Side-chain replacements in a nanobody against an Imm33 protein

The target is an immunity protein Imm33 domain-containing protein from Acinetobacter.

Target sequence: MKSYQLSPTQIQTLVPHMGSCIASGMITVQGLKVAYMYREEAQSSDESGWVFLSGEEGDDYIEDPENLGFYEVNVIANYDADIIAYLNAPAGSHFARNEQGVFERIDFEAMDLE

Starting nanobody, numbered sequentially along its chain: EVQLVESGGGLVQPGGSLRLSCAASGFTIEDATMSWVRQAPGKGLEWIGRIYEFSGTSYNPSLKSLVTISRDNSKNTLYLQMNSLRAEDTATYYCARDAIRPARRGTFDKEFGYWGQGTTVTVSS

Predicted starting complex, target first:
Amino acid sequence: MKSYQLSPTQIQTLVPHMGSCIASGMITVQGLKVAYMYREEAQSSDESGWVFLSGEEGDDYIEDPENLGFYEVNVIANYDADIIAYLNAPAGSHFARNEQGVFERIDFEAMDLE
Amino acid sequence: EVQLVESGGGLVQPGGSLRLSCAASGFTIEDATMSWVRQAPGKGLEWIGRIYEFSGTSYNPSLKSLVTISRDNSKNTLYLQMNSLRAEDTATYYCARDAIRPARRGTFDKEFGYWGQGTTVTVSS
Repeated sequence: MKSYQLSPTQIQTLVPHMGSCIASGMITVQGLKVAYMYREEAQSSDESGWVFLSGEEGDDYIEDPENLGFYEVNVIANYDADIIAYLNAPAGSHFARNEQGVFERIDFEAMDLE
Repeated sequence: EVQLVESGGGLVQPGGSLRLSCAASGFTIEDATMSWVRQAPGKGLEWIGRIYEFSGTSYNPSLKSLVTISRDNSKNTLYLQMNSLRAEDTATYYCARDAIRPARRGTFDKEFGYWGQGTTVTVSS
């Protein structure tokens, strides 16, 4: 059973109507900030296509479905508001925090090395 | 072991209302994203709607005025309220726990990882 860092009553409306996303439990349960985020093509009208990761996930972590969750984007924005400025990027966009902790666009192939 | 058991189906007249239940065991429904899906005879699956861990909901736009999804965390139970039913709403209705699987090289497939057996709703005079 997951012990989330934020409760439902702590979630403020920061990005309404953005739809749903996939996020790592390292963000929602362990409280790490987003270090890697990318937007896939949405598979349904309720999905944004976004995926948010802490950058600490190994392949074994990612392959366990219990370690990933399906959230409204607004929920992840409450965990890390720095994502908000990037949420309108088109599908195919990938971002990672640089050495200064600021998100910048990166190549898709860099994700496979993580 | 995860189990989902739907109930509340049956025969209903056109224009009627019905509430379906989905009893969950083996996990806490509050910690999961849950969906309702239906399959009319001879047709493919049609996603009805979803409720997220933080209680937001999303609905298939064509069904939004017909349905409401809710849950009672104290009973570990998901609900689907359906109103103004029509013959085309005749289907087997399933609850499902949404799951996420890695697909190819940094992509993910969204799927229904656990399913109930379904409960049949027939809308007929």

All structures and changes in binding described here come from computation, and none has been checked by experiment.

Step 1 makes two replacements in the binder's CDR3 loop, P102→D and K110→P. P102 rests against target I62 and E63, while K110 lies along target I22, Q43 and F70 and forms a salt bridge with E47. The variant is predicted to bind much more weakly, so the start remains the baseline. No reliable bound structure emerges. Losing the salt bridge and placing an acid near target E63 could both contribute.

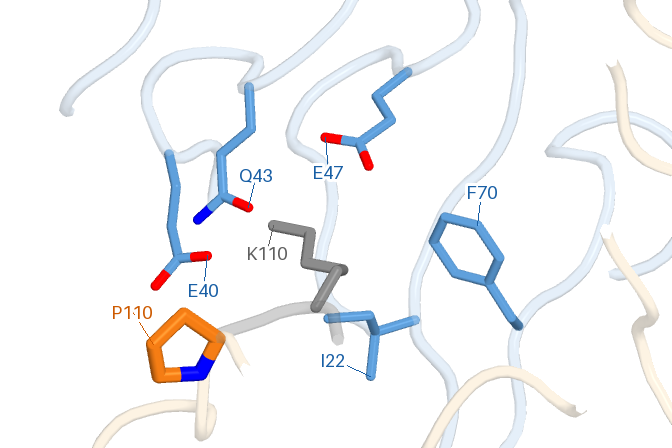
K110→P laid onto the earlier pose near target I22, E47 and F70, with the old side chain gray, the new one orange and target residues blue. The close-ups each come from a single predicted structure, whose polar contacts are dashed; the text counts only contacts that most of the models share.

Step 2 pairs S55→G in CDR2, where serine has no consistent target contact, with K110→R at the partner of target E47. Tighter binding is predicted, and both replacements enter the baseline. G55 also lacks a consistent contact, while R110 keeps the salt bridge and the packing on target I22 and F70. Arginine's broad, flat charged group may suit this acidic and aromatic patch, though glycine could also ease the CDR2 turn.

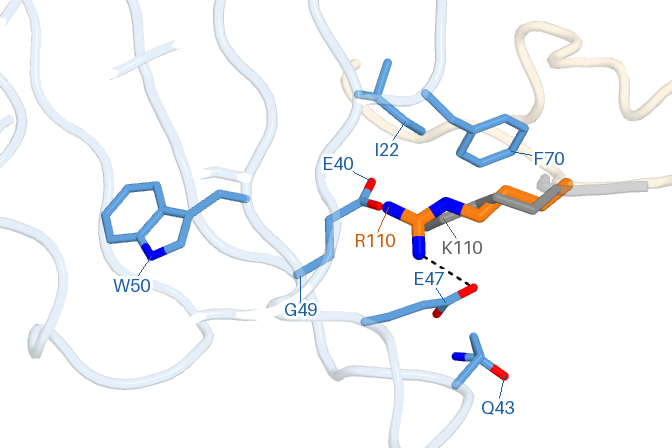
K110→R among target I22, E40, Q43, E47 and F70.

Step 3 tries T33→I in CDR1 with R101→F in CDR3. T33 packs against target F70 and hydrogen-bonds to its backbone, and R101 only grazes target P65. The pair is expected to hurt greatly and is dropped. The complex cannot be modelled with confidence, but isoleucine lacks threonine's hydroxyl, so a lost hydrogen bond is a plausible cost.

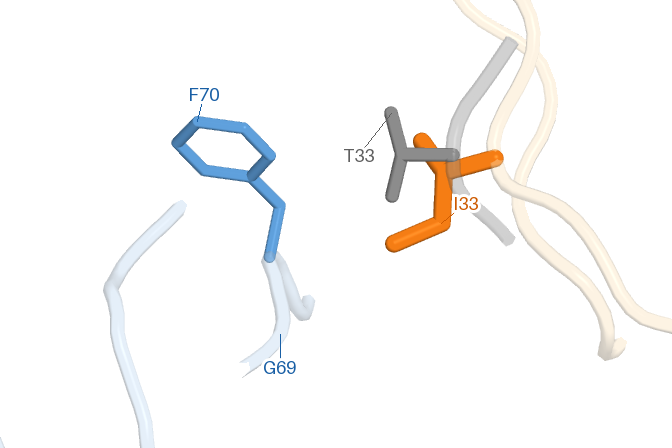
T33→I beside target G69 and F70.

Step 4 makes the single replacement R101→I at that glancing contact with target P65. Predicted binding is essentially unchanged, and the baseline stays. Isoleucine touches P65 just as lightly. The arginine thus seems dispensable, which points toward T33→I in step 3 without clearing the phenylalanine.

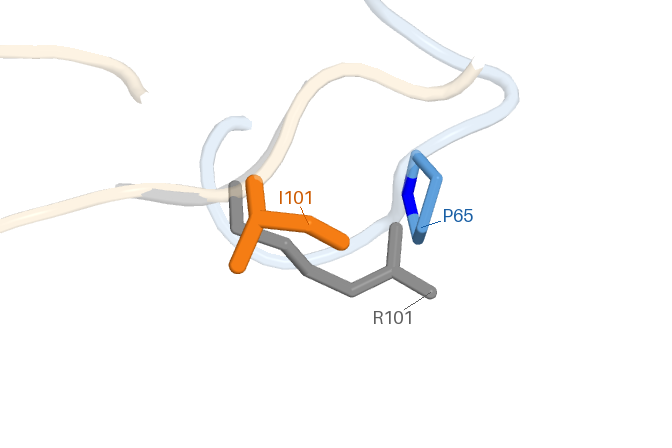
R101→I next to target P65.

Step 5 is S58→P in CDR2, where serine brushes target D46. This variant is predicted to bind more weakly and is set aside. Proline packs against D46 and binder Y52 gains a hydrogen bond to target S20, but binder F54 loses target Y79. Proline's constrained backbone may disturb CDR2 enough to outweigh the gains.

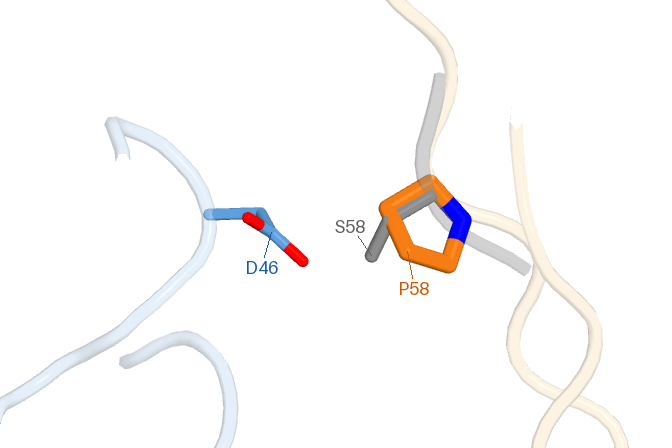
S58→P next to target D46.

Step 6 introduces G106→Y in CDR3, where the glycine backbone hydrogen-bonds to target Y38. It is expected neither to help nor to hurt, so glycine stays. Tyrosine keeps that bond and reaches target L53 and M111, while binder F108 loses its backbone hydrogen bond to target E40. The gain and loss may cancel.

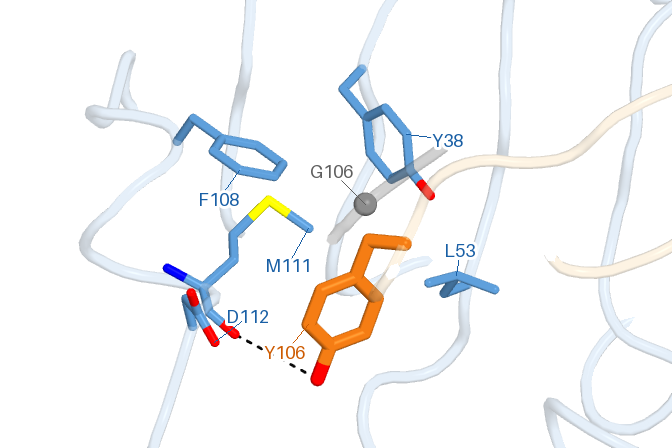
G106→Y near target Y38, L53 and M111.

Step 7 combines I100→L and F108→M in CDR3. I100 sits on target I22, L68, G69 and F70, and binder F108 on target I22, V51, I62 and L68. Much weaker binding is predicted, and neither is kept. There is no dependable pose to inspect. Both new residues are hydrophobic, which suggests that this patch needs a particular shape as well.

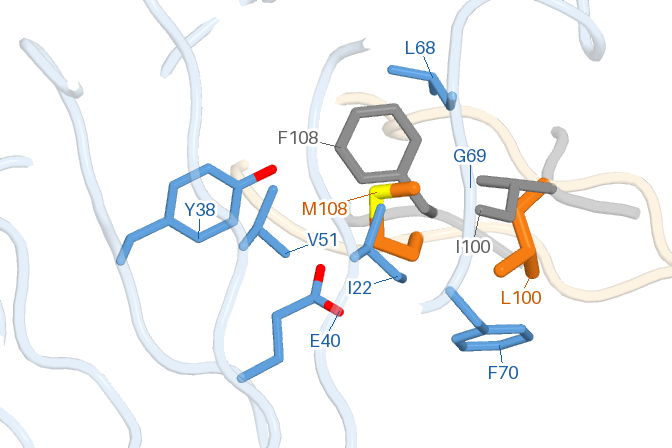
I100→L and F108→M against target I22, V51, L68 and F70.

Step 8 tests I100→L alone on the same patch. It is expected to hurt, though less than the pair, and isoleucine stays. Leucine meets the same target residues, but binder F108 loses its backbone bond to target E40. Moving the side-chain branch probably alters how the loop sits, and the larger loss in step 7 suggests that F108→M adds a cost.

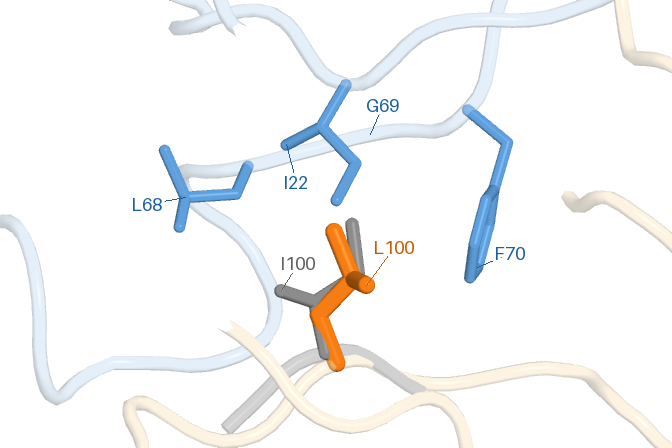
I100→L against target I22, L68, G69 and F70.

Step 9 makes E53→G in CDR2 together with R101→Y. E53 leans on target Y4, and R101 skims target P65. The variant is predicted to bind more weakly and is dropped. Tyrosine packs more fully on P65, but glycine hardly reaches Y4. Binder Y52 also loses its hydrogen bond to target D46, and binder F54 its contact with target S7, so a loosened CDR2 is a likely explanation.

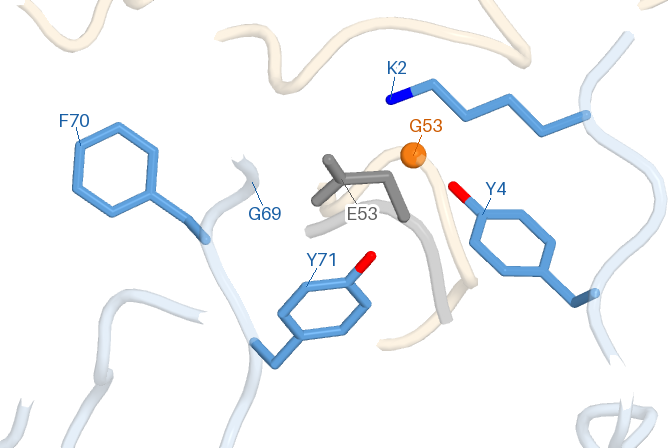
E53→G near target K2, Y4 and Y71.

Step 10 joins S58→I, at the light contact with target D46, to R105→Q in CDR3, where arginine lies against target E114. Together they are expected to hurt, and the baseline holds. I58 packs on D46, while Q105 has no lasting contact. The bond from binder Y52 to D46 goes, as does the contact of binder F54 with target Y79. Either bulk at 58 or less positive charge near the target's acidic tail could be responsible.

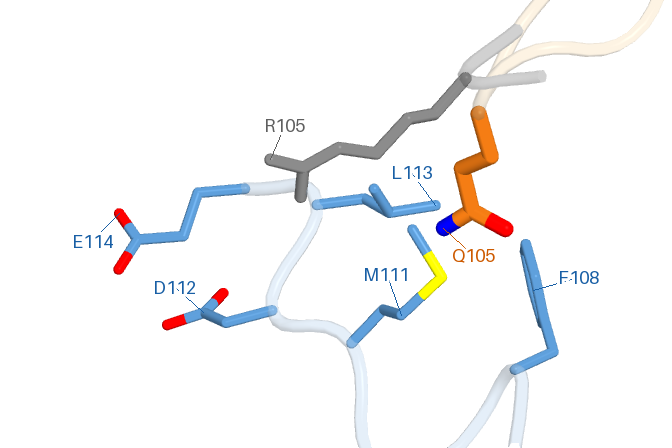
R105→Q near target M111, D112, L113 and E114.

Step 11 makes D31→Y in CDR1 and R110→Y. D31 touches target M1 and K2 and hydrogen-bonds to the K2 backbone, while R110 pairs with target E47. The prediction is much weaker binding, so the pair is rejected. No trustworthy pose results. Tyrosine cannot make the salt bridge, a likely cost, although this step does not separate the replacements.

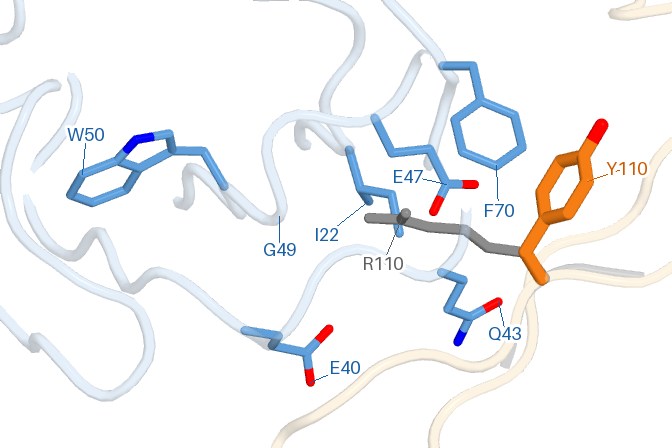
R110→Y among target I22, E40, E47 and F70.

Step 12 combines S58→K, beside target D46, with F108→V, where the binder's ring covers target I22, V51, I62 and L68. These are expected to hurt severely and are not kept. Again the bound arrangement is uncertain. Valine is probably too short to fill the ring's place, and any attraction between lysine and D46 appears insufficient to compensate.

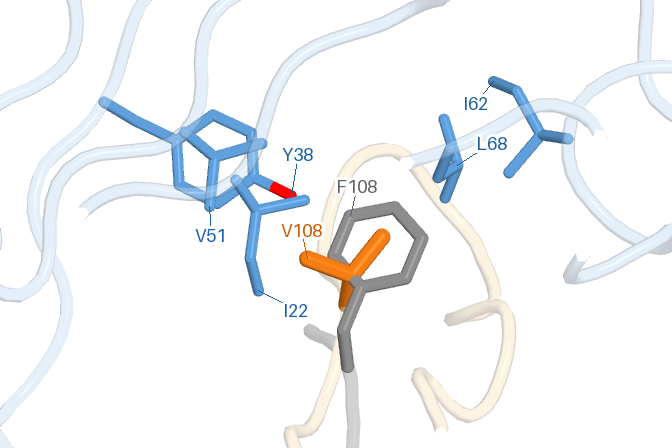
F108→V facing target I22, V51, I62 and L68.

Step 13 is F54→I in CDR2, where phenylalanine contacts target Y4, S7, P8, I11, Y71, V75 and Y79. The variant is predicted to bind more tightly and becomes the baseline. Isoleucine occupies the same largely hydrophobic pocket, trading target S7 for T28. Its binder neighbour E53 gains a salt bridge to target K2, a hydrogen bond to Y4 and a backbone-to-backbone bond with F70. The smaller side chain seems to let the loop settle closer.

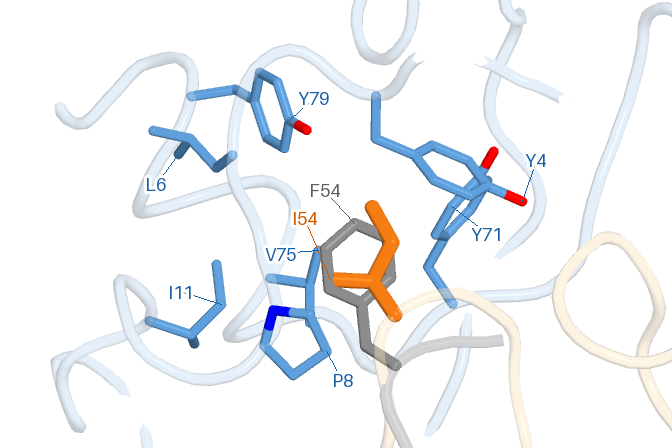
F54→I surrounded by target Y4, P8, I11, Y71, V75 and Y79.

Step 14 makes T107→L in CDR3, where threonine rests on target E40. It is expected to hurt badly, so threonine stays. Leucine still touches E40, but CDR2 changes. Binder E53 gains packing on target Y4 yet loses its backbone bond to F70, and binder Y52 and I54 lose their respective links to target D46 and P8. Leucine may suit an acidic neighbour poorly, but the local contacts do not explain so large an effect.

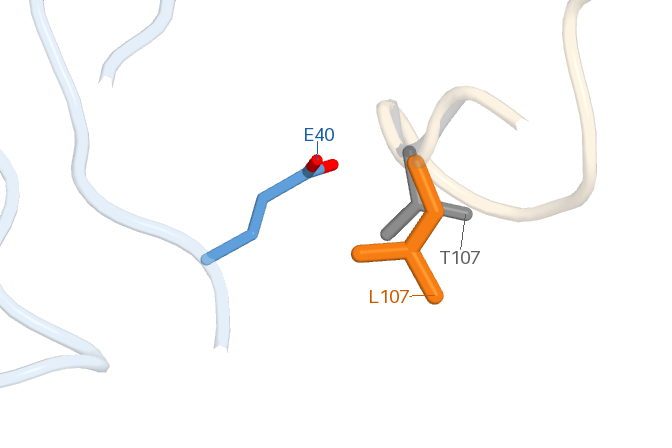
T107→L beside target E40.

Step 15 tries Y52→H with R110→P. Y52 packs on target S20, F70, Y71 and E72 and bonds to D46, and R110 now forms salt bridges with target E40 and E47. Binding is predicted to be far weaker, and the baseline stands. Histidine keeps S20 and F70 but bonds to E72, while proline retains only F70. The pose shifts, with binder W47 and R50 leaving target D46 and R50 moving to E47. Losing these links to the acidic surface probably unseats the binder.

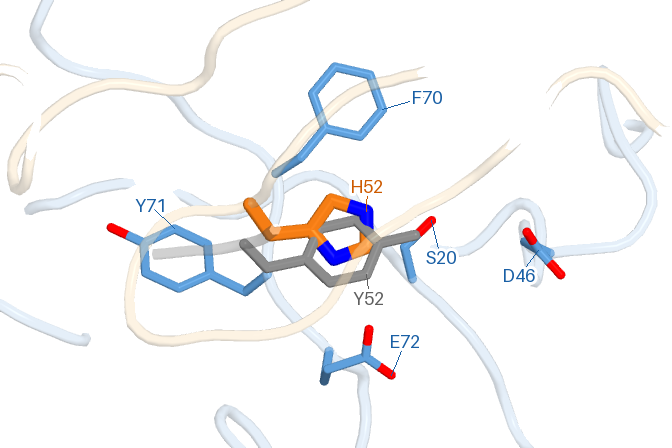
Y52→H near target S20, D46, F70 and E72.

Step 16 makes G55→L and G56→N at two CDR2 glycines that lightly touch target E72. The pair is expected to hurt greatly and is discarded. Leucine finds no stable contact, and asparagine only skims target E72 and V75. In CDR1, binder T28 loses target M1 and binder D31 loses target K2. The turn may need backbone angles that glycine adopts most easily.

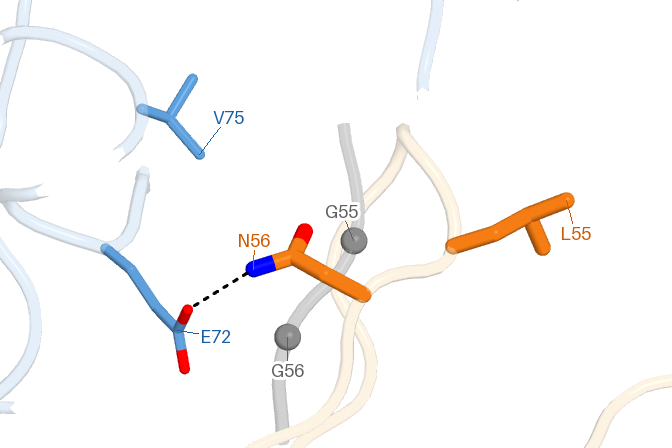
G55→L and G56→N near target E72 and V75.

Step 17 is E53→V. The glutamate has a salt bridge to target K2, hydrogen bonds to Y4 and Y71, and a backbone bond with F70. The variant is predicted to bind much more weakly, so E53 remains. Valine merely packs on Y4 and Y71, and binder Y52 and S58 lose their links to target D46. Nonpolar contact apparently cannot replace this polar network.

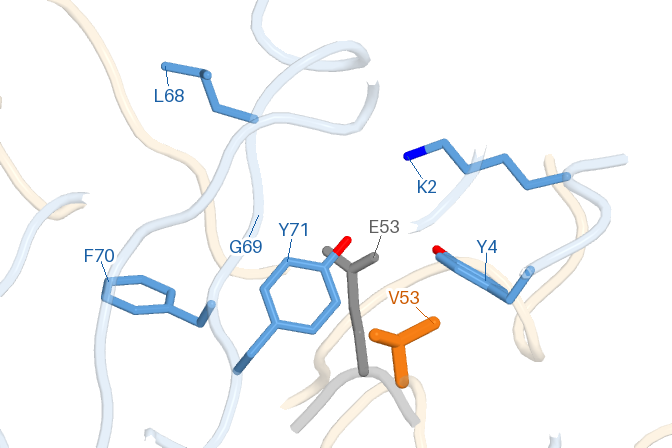
E53→V among target K2, Y4, F70 and Y71.

Step 18 pairs D31→Y, at the contact with target M1 and K2, with G113→D at a CDR3 position lacking steady target contact. This is expected to help, and both enter the baseline. Y31 keeps the old contacts, including the bond to the K2 backbone, and adds target Y4, while D113 finds no regular partner. Binder T28, R97 and T107 lose their contacts with target M1, E66 and E40, respectively. The added aromatic packing is a plausible benefit, but an indirect effect of D113 cannot be excluded. The result also suggests that R110→Y was the main liability in step 11.

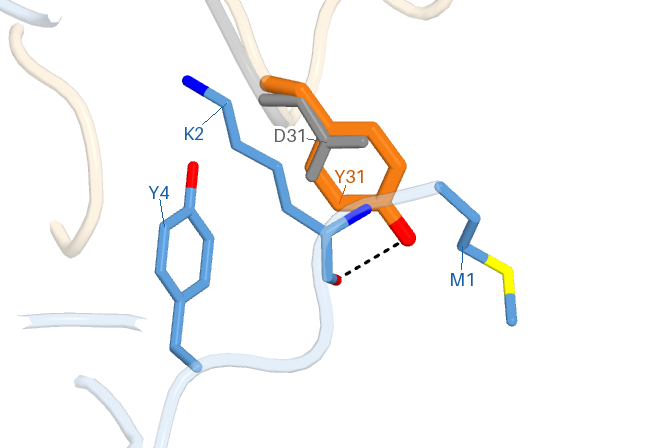
D31→Y beside target M1, K2 and Y4.

The best design carries D31→Y, F54→I, S55→G, K110→R and G113→D. Its interface is modelled with confidence, and it is predicted to bind much more tightly than the start.

Final sequence: EVQLVESGGGLVQPGGSLRLSCAASGFTIEYATMSWVRQAPGKGLEWIGRIYEIGGTSYNPSLKSLVTISRDNSKNTLYLQMNSLRAEDTATYYCARDAIRPARRGTFDREFDYWGQGTTVTVSS

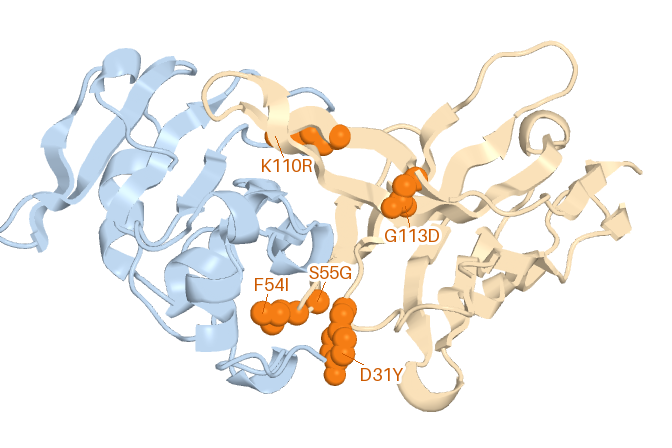
The final complex, with the target pale blue, the binder pale orange and side chains that differ from the start as orange spheres.

The predictions favor a binder that fits two hydrophobic patches on this target. Binder I100 and F108 cover the one around target I22 and L68, where even similar side chains are expected to hurt. In the pocket lined by target I11, Y71 and V75, isoleucine is preferred to phenylalanine at binder position 54.

Around these patches, the predictions favor matched polar groups: binder E53 for target K2, Y4 and Y71, binder Y52 and R50 for target D46, and binder R110 for target E40 and E47. Threonine is preferred to leucine at 107. The case for Y52 and R110, as for Y31, T33 and the glycines at 55 and 56, rests on contacts and paired replacements, and R50 is never varied. Binder position 101 tolerates isoleucine and 106 tolerates tyrosine, without predicted gain. The changes to avoid are those that remove a buried polar link or salt bridge at 53 or 110, reshape the hydrophobic pair in CDR3, or add bulk or rigidity at 55, 56 and 58.